Side-chain changes in a nanobody designed against a bacterial ferredoxin

The target, a bacterial ferredoxin, has the sequence: MPYLKFLKAGVTVHFDTSIRLLELDEHVTFGCRAGNCGACTIRVVEGHQHLSATTPREKRLFTLTGETDPSVRLACQCKAYGDVVLHEIN

The starting nanobody (VHH) has the sequence: QVQLAESGGGLVQPGGSLRLSCSASGGIDDIVYNGWYRQAPGKQRELVASIIEIEGIETNYADSVKGRFTISRDNVEKRVYLEMNNLKPEDTAVYYCNAIDRRNDYWGQGTQVTVSS

Structure prediction before any mutation:
Amino acid sequence: MPYLKFLKAGVTVHFDTSIRLLELDEHVTFGCRAGNCGACTIRVVEGHQHLSATTPREKRLFTLTGETDPSVRLACQCKAYGDVVLHEIN
Amino acid sequence: QVQLAESGGGLVQPGGSLRLSCSASGGIDDIVYNGWYRQAPGKQRELVASIIEIEGIETNYADSVKGRFTISRDNVEKRVYLEMNNLKPEDTAVYYCNAIDRRNDYWGQGTQVTVSS
């Protein structure tokens, strides 16, 4: 089974085929859930190829905040299709 | 503040071996992730090997190094190692140590590995 590993929380979540990270609010802090606030900011440590593409909402926020690290994502905008290791940075 | 220091790099002939070591200076909490990454000139930094200690121990390797490289960790001395065997010219790169505790992500300055006749 594919997994998500949350380095700050110290937990592993298993899923069948795919999972939206919005479904995991036990492990990730969410605010607006619409890509507008950045409360769900994560850094993808491994498995960036297993995540859905960066959304226009993410790109807009990252431009506004000056975030240039391509490994940074908003969890509320992500769907995982395979193994991912991530570090919650909020 | 916290700095990681790599050692053990150098020049080696194809088929040779090297052992990289990574140590932390300063106060670092319990590390949950260690990674070795490498970057060759003109290329992007790529994962070589990682060790994850969350609900057990898991190791991951890039396909290009499986069976040749081994990552290990000494929790008493707080050191991470990369054993590199049967080295090839394509392994030539700067190798970086990465460590992540629950709050912070730390990187070393890199050590050069050169595999050439």

The site on the target comprises strand residues Y3, K5, F6, G10, V11, T12, R43, V45, E46, V85 and H87, with L7 and K8 in a loop. At the outset, binder Y33 and I100 share target L7 and V45, while binder Y33, S50 and N60 hydrogen-bond to target E46. Numbering is sequential along each chain, without an antibody scheme, and all mutations are in the binder. Every structure and binding effect described here is computed, and none is measured.

The starting design serves as the current lead, and against it Y33N + I54F gives a large predicted loss. In the lead, Y33 of CDR1 lies against target L7, V45, E46 and V85, and I54 of CDR2 against L7, G10 and V11. The variant cannot be placed reliably, so its contacts are unknown. Asparagine may cover too little nonpolar surface, or phenylalanine may crowd the strand.

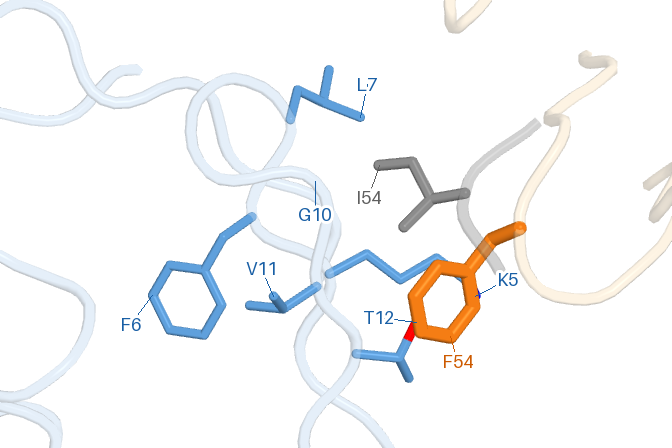
I54F overlaid on the earlier pose near target L7, G10 and V11, with the old side chain gray, the new one orange and target residues blue. In every panel, a dashed line is a polar contact in that particular model; the discussion ignores those that don't recur across predictions.

S50H + I100Y also comes out far behind in the prediction, with no dependable binding geometry. S50 of CDR2 ordinarily hydrogen-bonds to target E46, and I100 of CDR3 rests on L7, V45 and H87. Either new ring could be too bulky for its space.

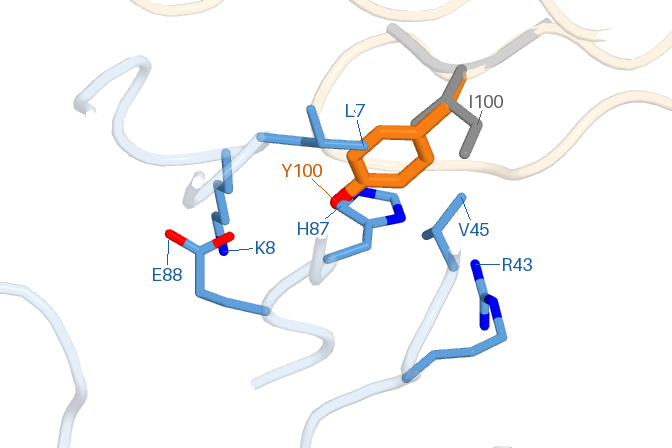
I100Y overlaid on the earlier pose near target L7, V45 and H87.

I54V + D105N is predicted to improve binding and becomes the current lead. V54 keeps the contacts with target L7, G10 and V11, adds K5, and forms backbone hydrogen bonds with K5 and T12. Being shorter, valine plausibly lets CDR2 settle closer to the strand. In CDR3, N105 gives up the salt bridge to target R43, and binder R102 loses its hydrogen bond to the A9 backbone. The changes at 54 offer the likelier explanation, although neither mutation is tested alone.

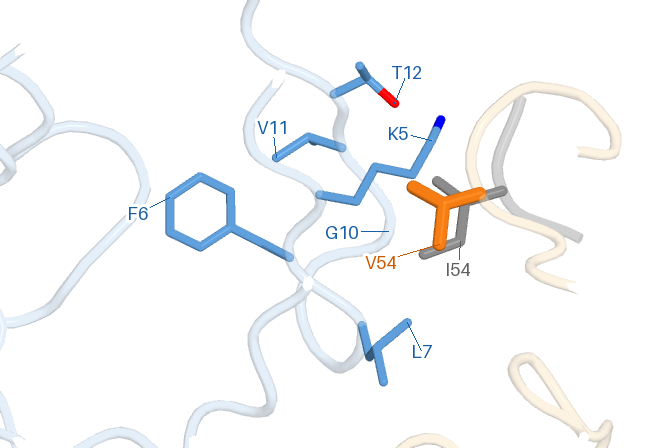
I54V beside target K5, L7, G10, V11 and T12.

With V32Y + Y33H, the predicted loss is large. Y32 touches target L7 as valine does, and H33 still hydrogen-bonds to E46 and meets L7 and V45, but no longer lies against E46. Binder V54 loses L7, while D101 gains a backbone hydrogen bond to target H87. Poorer nonpolar coverage may contribute, though these modest shifts hardly explain the size of the effect.

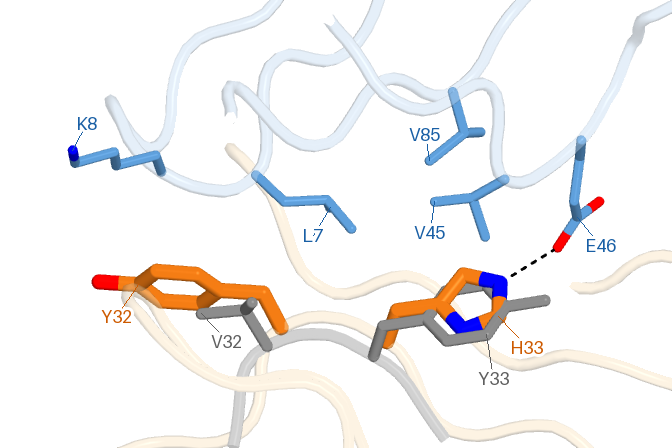
V32Y and Y33H near target L7, V45 and E46.

Y33T + E55D is predicted to impair binding severely, leaving the binder's position uncertain. Threonine lacks the reach of the ring that spans target L7, V45 and E46. In CDR2, E55 touches target V11 and hydrogen-bonds to the T12 backbone, which the shorter aspartate might not manage despite its identical charge.

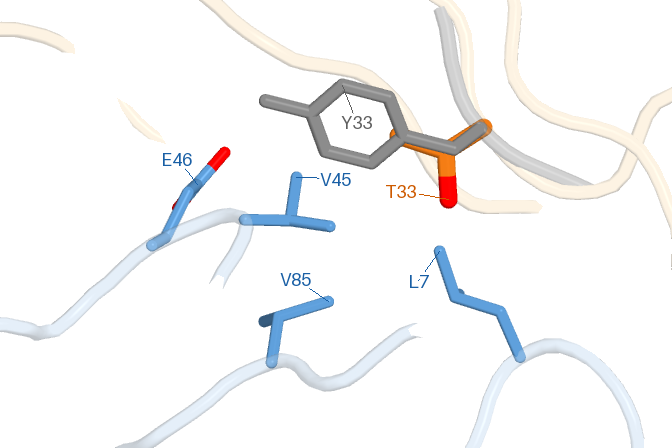
Y33T overlaid on the earlier pose near target L7, V45 and E46.

I52T + D101Y falls far behind in the prediction and yields no trustworthy complex. In the lead, I52 of CDR2 touches target K5, and D101 of CDR3 only grazes H87. Such sparse contacts do not explain the result, although added polarity at 52 or bulk at 101 could unsettle the loops.

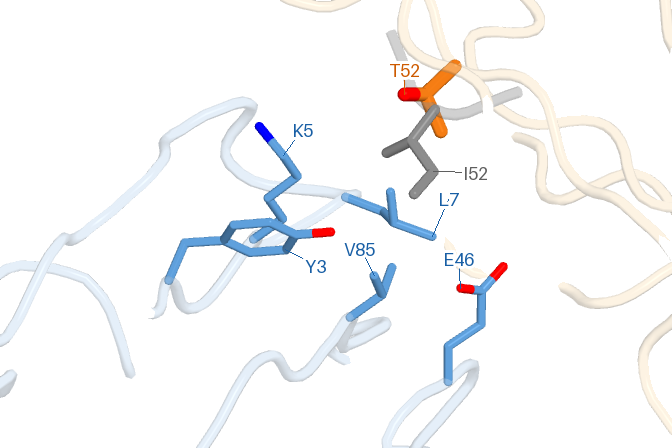
I52T overlaid on the earlier pose near target K5, L7 and V85.

V32L + R102K leaves predicted binding essentially unchanged, and the current lead stays. Leucine meets target L7 just as valine does, and K102 preserves the backbone hydrogen bond to H87, which needs no particular side chain. New contacts from binder I52 to target V85, and from D101 to H87, bring no net benefit.

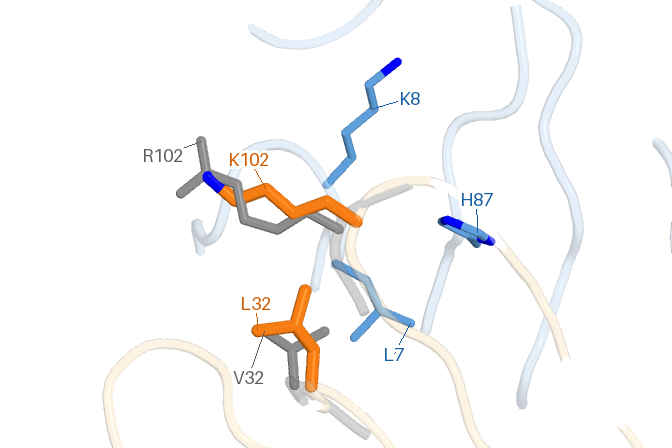
V32L and R102K beside target L7, K8 and H87.

R102K + R103N yields a predicted gain and is carried forward as the current lead. K102 retains the bond to target H87 and now lies against K8. At neighbouring 103 in CDR3, arginine only brushes H87, and asparagine brushes K8 and H87. Removing a positive charge near target K8 may ease repulsion. Since R102K makes no difference when paired with V32L, R103N or the combination may be responsible.

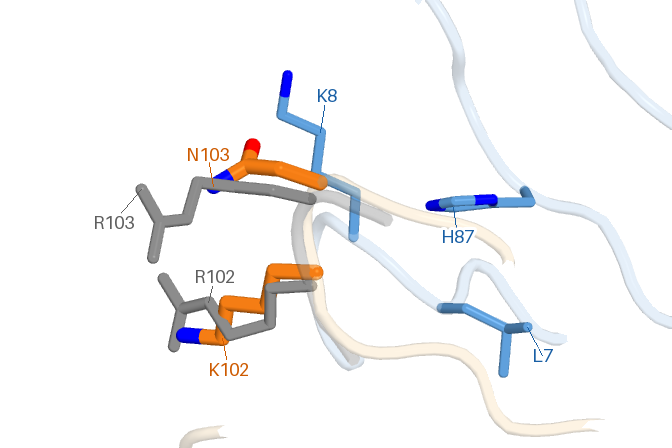
R102K and R103N near target L7, K8 and H87.

A large predicted loss follows I52Q + N104F, for which no convincing placement emerges. In the current lead, I52 only skirts target K5, L7, E46 and V85, and N104 of CDR3 is marginal to H87. Glutamine may suit the partly nonpolar surroundings poorly, but the contacts give no clear cause.

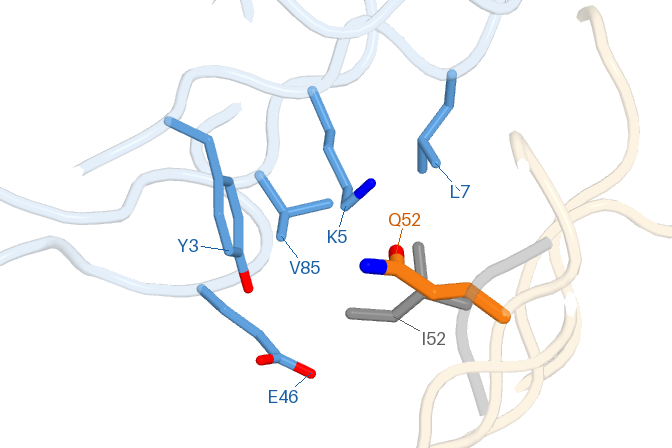
I52Q overlaid on the earlier pose near target K5, L7, E46 and V85.

S50Y + I52P likewise comes out far behind in the prediction, without a settled orientation. Tyrosine is probably too large to reproduce the hydrogen bond from S50 to target E46. Proline removes a backbone hydrogen-bond donor and could distort CDR2.

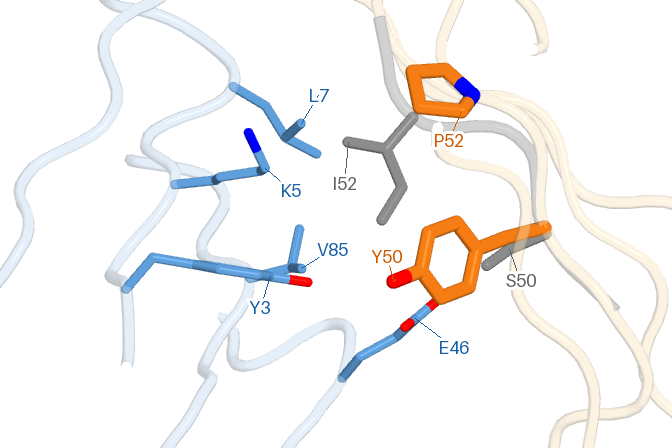
S50Y and I52P overlaid on the earlier pose near target K5, E46 and V85.

For Y33A + I52L, the model predicts a steep loss and finds no reliable arrangement. Alanine removes both the ring over target L7 and V45 and the hydroxyl that engages E46. That seems a likelier cause than the conservative change to leucine, though every variant altering I52 fares badly in the prediction.

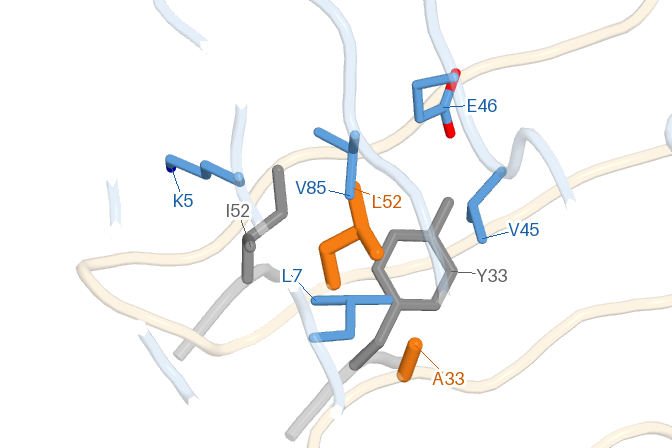
Y33A and I52L near target K5, L7, V45 and E46.

V32S + E58Y is predicted to impair binding greatly, and its contacts cannot be assigned. Serine offers target L7 less nonpolar surface than valine. E58 of CDR2 forms a salt bridge with target K5 and both touches and hydrogen-bonds to Y3, and a neutral tyrosine cannot supply that charge pairing.

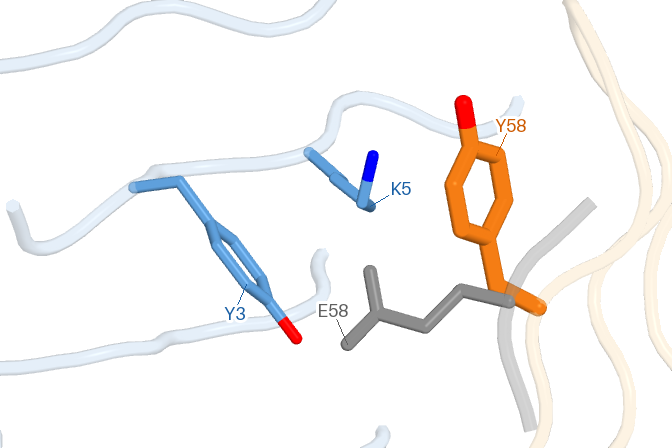
E58Y overlaid on the earlier pose beside target Y3 and K5.

S50Y + E58K produces another large predicted loss with no credible docked structure. Lysine replaces the salt-bridge partner of target K5 with a like charge, so repulsion is plausible. The bulky tyrosine beside target E46 could equally be responsible.

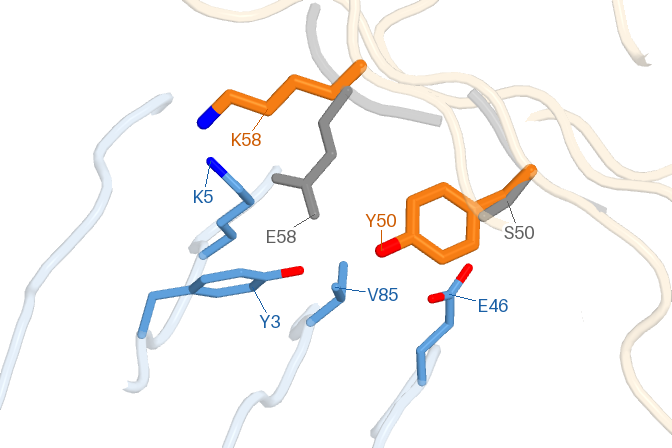
S50Y and E58K overlaid on the earlier pose near target Y3, K5 and E46.

Y33F + N105S comes out behind in the prediction, though less drastically. F33 still covers target L7, V45 and E46 but has no hydroxyl to bond with E46, and binder framework residue Y37 loses its hydrogen bond to the V45 backbone. S105 remains peripheral, near target H87 but away from R43. The comparison suggests that the six-membered ring helps hold the binder in place and that the hydroxyl adds to it.

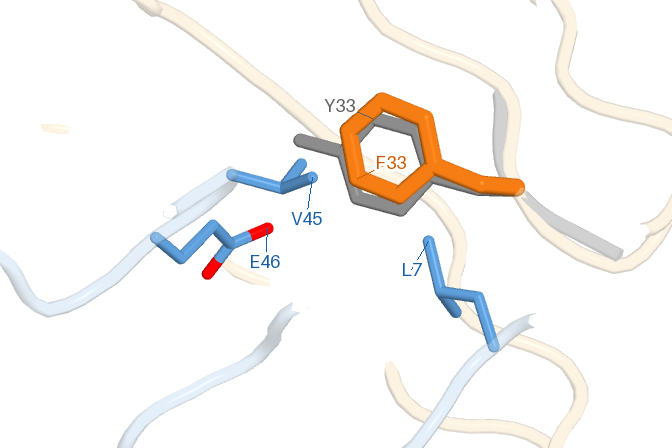
Y33F against target L7, V45 and E46.

Y33D + E55Q brings a heavy predicted loss and an unresolved binding mode. Aspartate discards the ring and would put a negative charge beside target E46. Glutamine is neutral but similar in length to E55, and whether it could keep the contacts with target V11 and T12 is unknown.

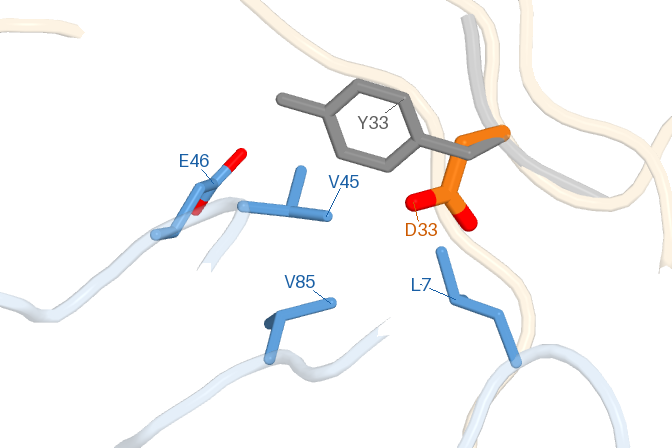
Y33D overlaid on the earlier pose near target L7, V45 and E46.

V54I + N104Y is predicted to impair binding. The restored isoleucine touches target L7, G10 and V11 but loses K5, including the backbone hydrogen bond. Binder E55 also gives up a hydrogen bond to T12, while I52 gains contact with K5. Y104, like asparagine, scarcely reaches target H87. This partial reversal supports the inference that valine seats CDR2 better, without excluding an effect of N104Y.

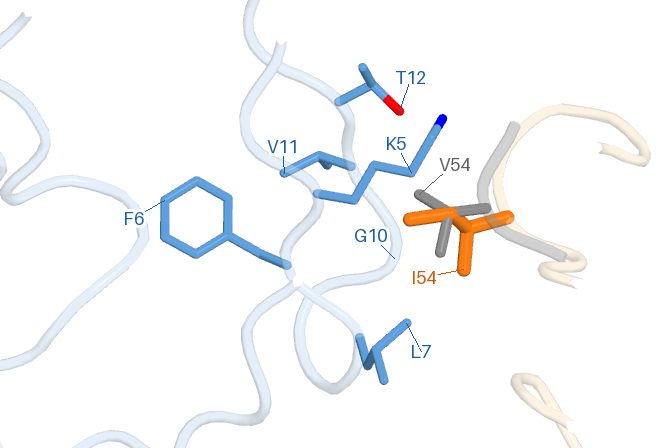
V54I beside target K5, L7, G10, V11 and T12.

The best design overall carries I54V + R102K + R103N + D105N. It comes out ahead of the start in the prediction, with moderate confidence in the modelled interface, and has the sequence: QVQLAESGGGLVQPGGSLRLSCSASGGIDDIVYNGWYRQAPGKQRELVASIIEVEGIETNYADSVKGRFTISRDNVEKRVYLEMNNLKPEDTAVYYCNAIDKNNNYWGQGTQVTVSS

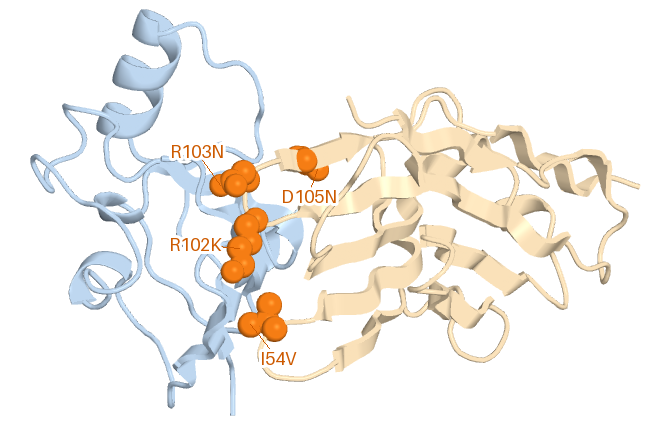
The whole final complex, with the target pale blue, the binder pale orange and side chains that differ from the start as orange spheres.

Because the mutations come in pairs, preferences at single positions remain inferences. Over target L7 and V45, the predictions favor tyrosine at binder position 33, flanked by aliphatic residues at 32 and 100. Target E46 appears to want hydrogen-bond donors, supplied by Y33, a small S50 and framework N60. Along the strands bearing target Y3, K5 and T12, the favored arrangement is a compact valine at 54 and glutamates at 55 and 58, with isoleucine retained at 52. Near target K8 and H87, CDR3 contributes backbone hydrogen bonds and does well with K102 and a neutral N103, while the salt bridge to R43 seems dispensable. The predictions argue against small or charged residues at 33, rings at 50, 54 or 100, and removal of the negative charge facing target K5.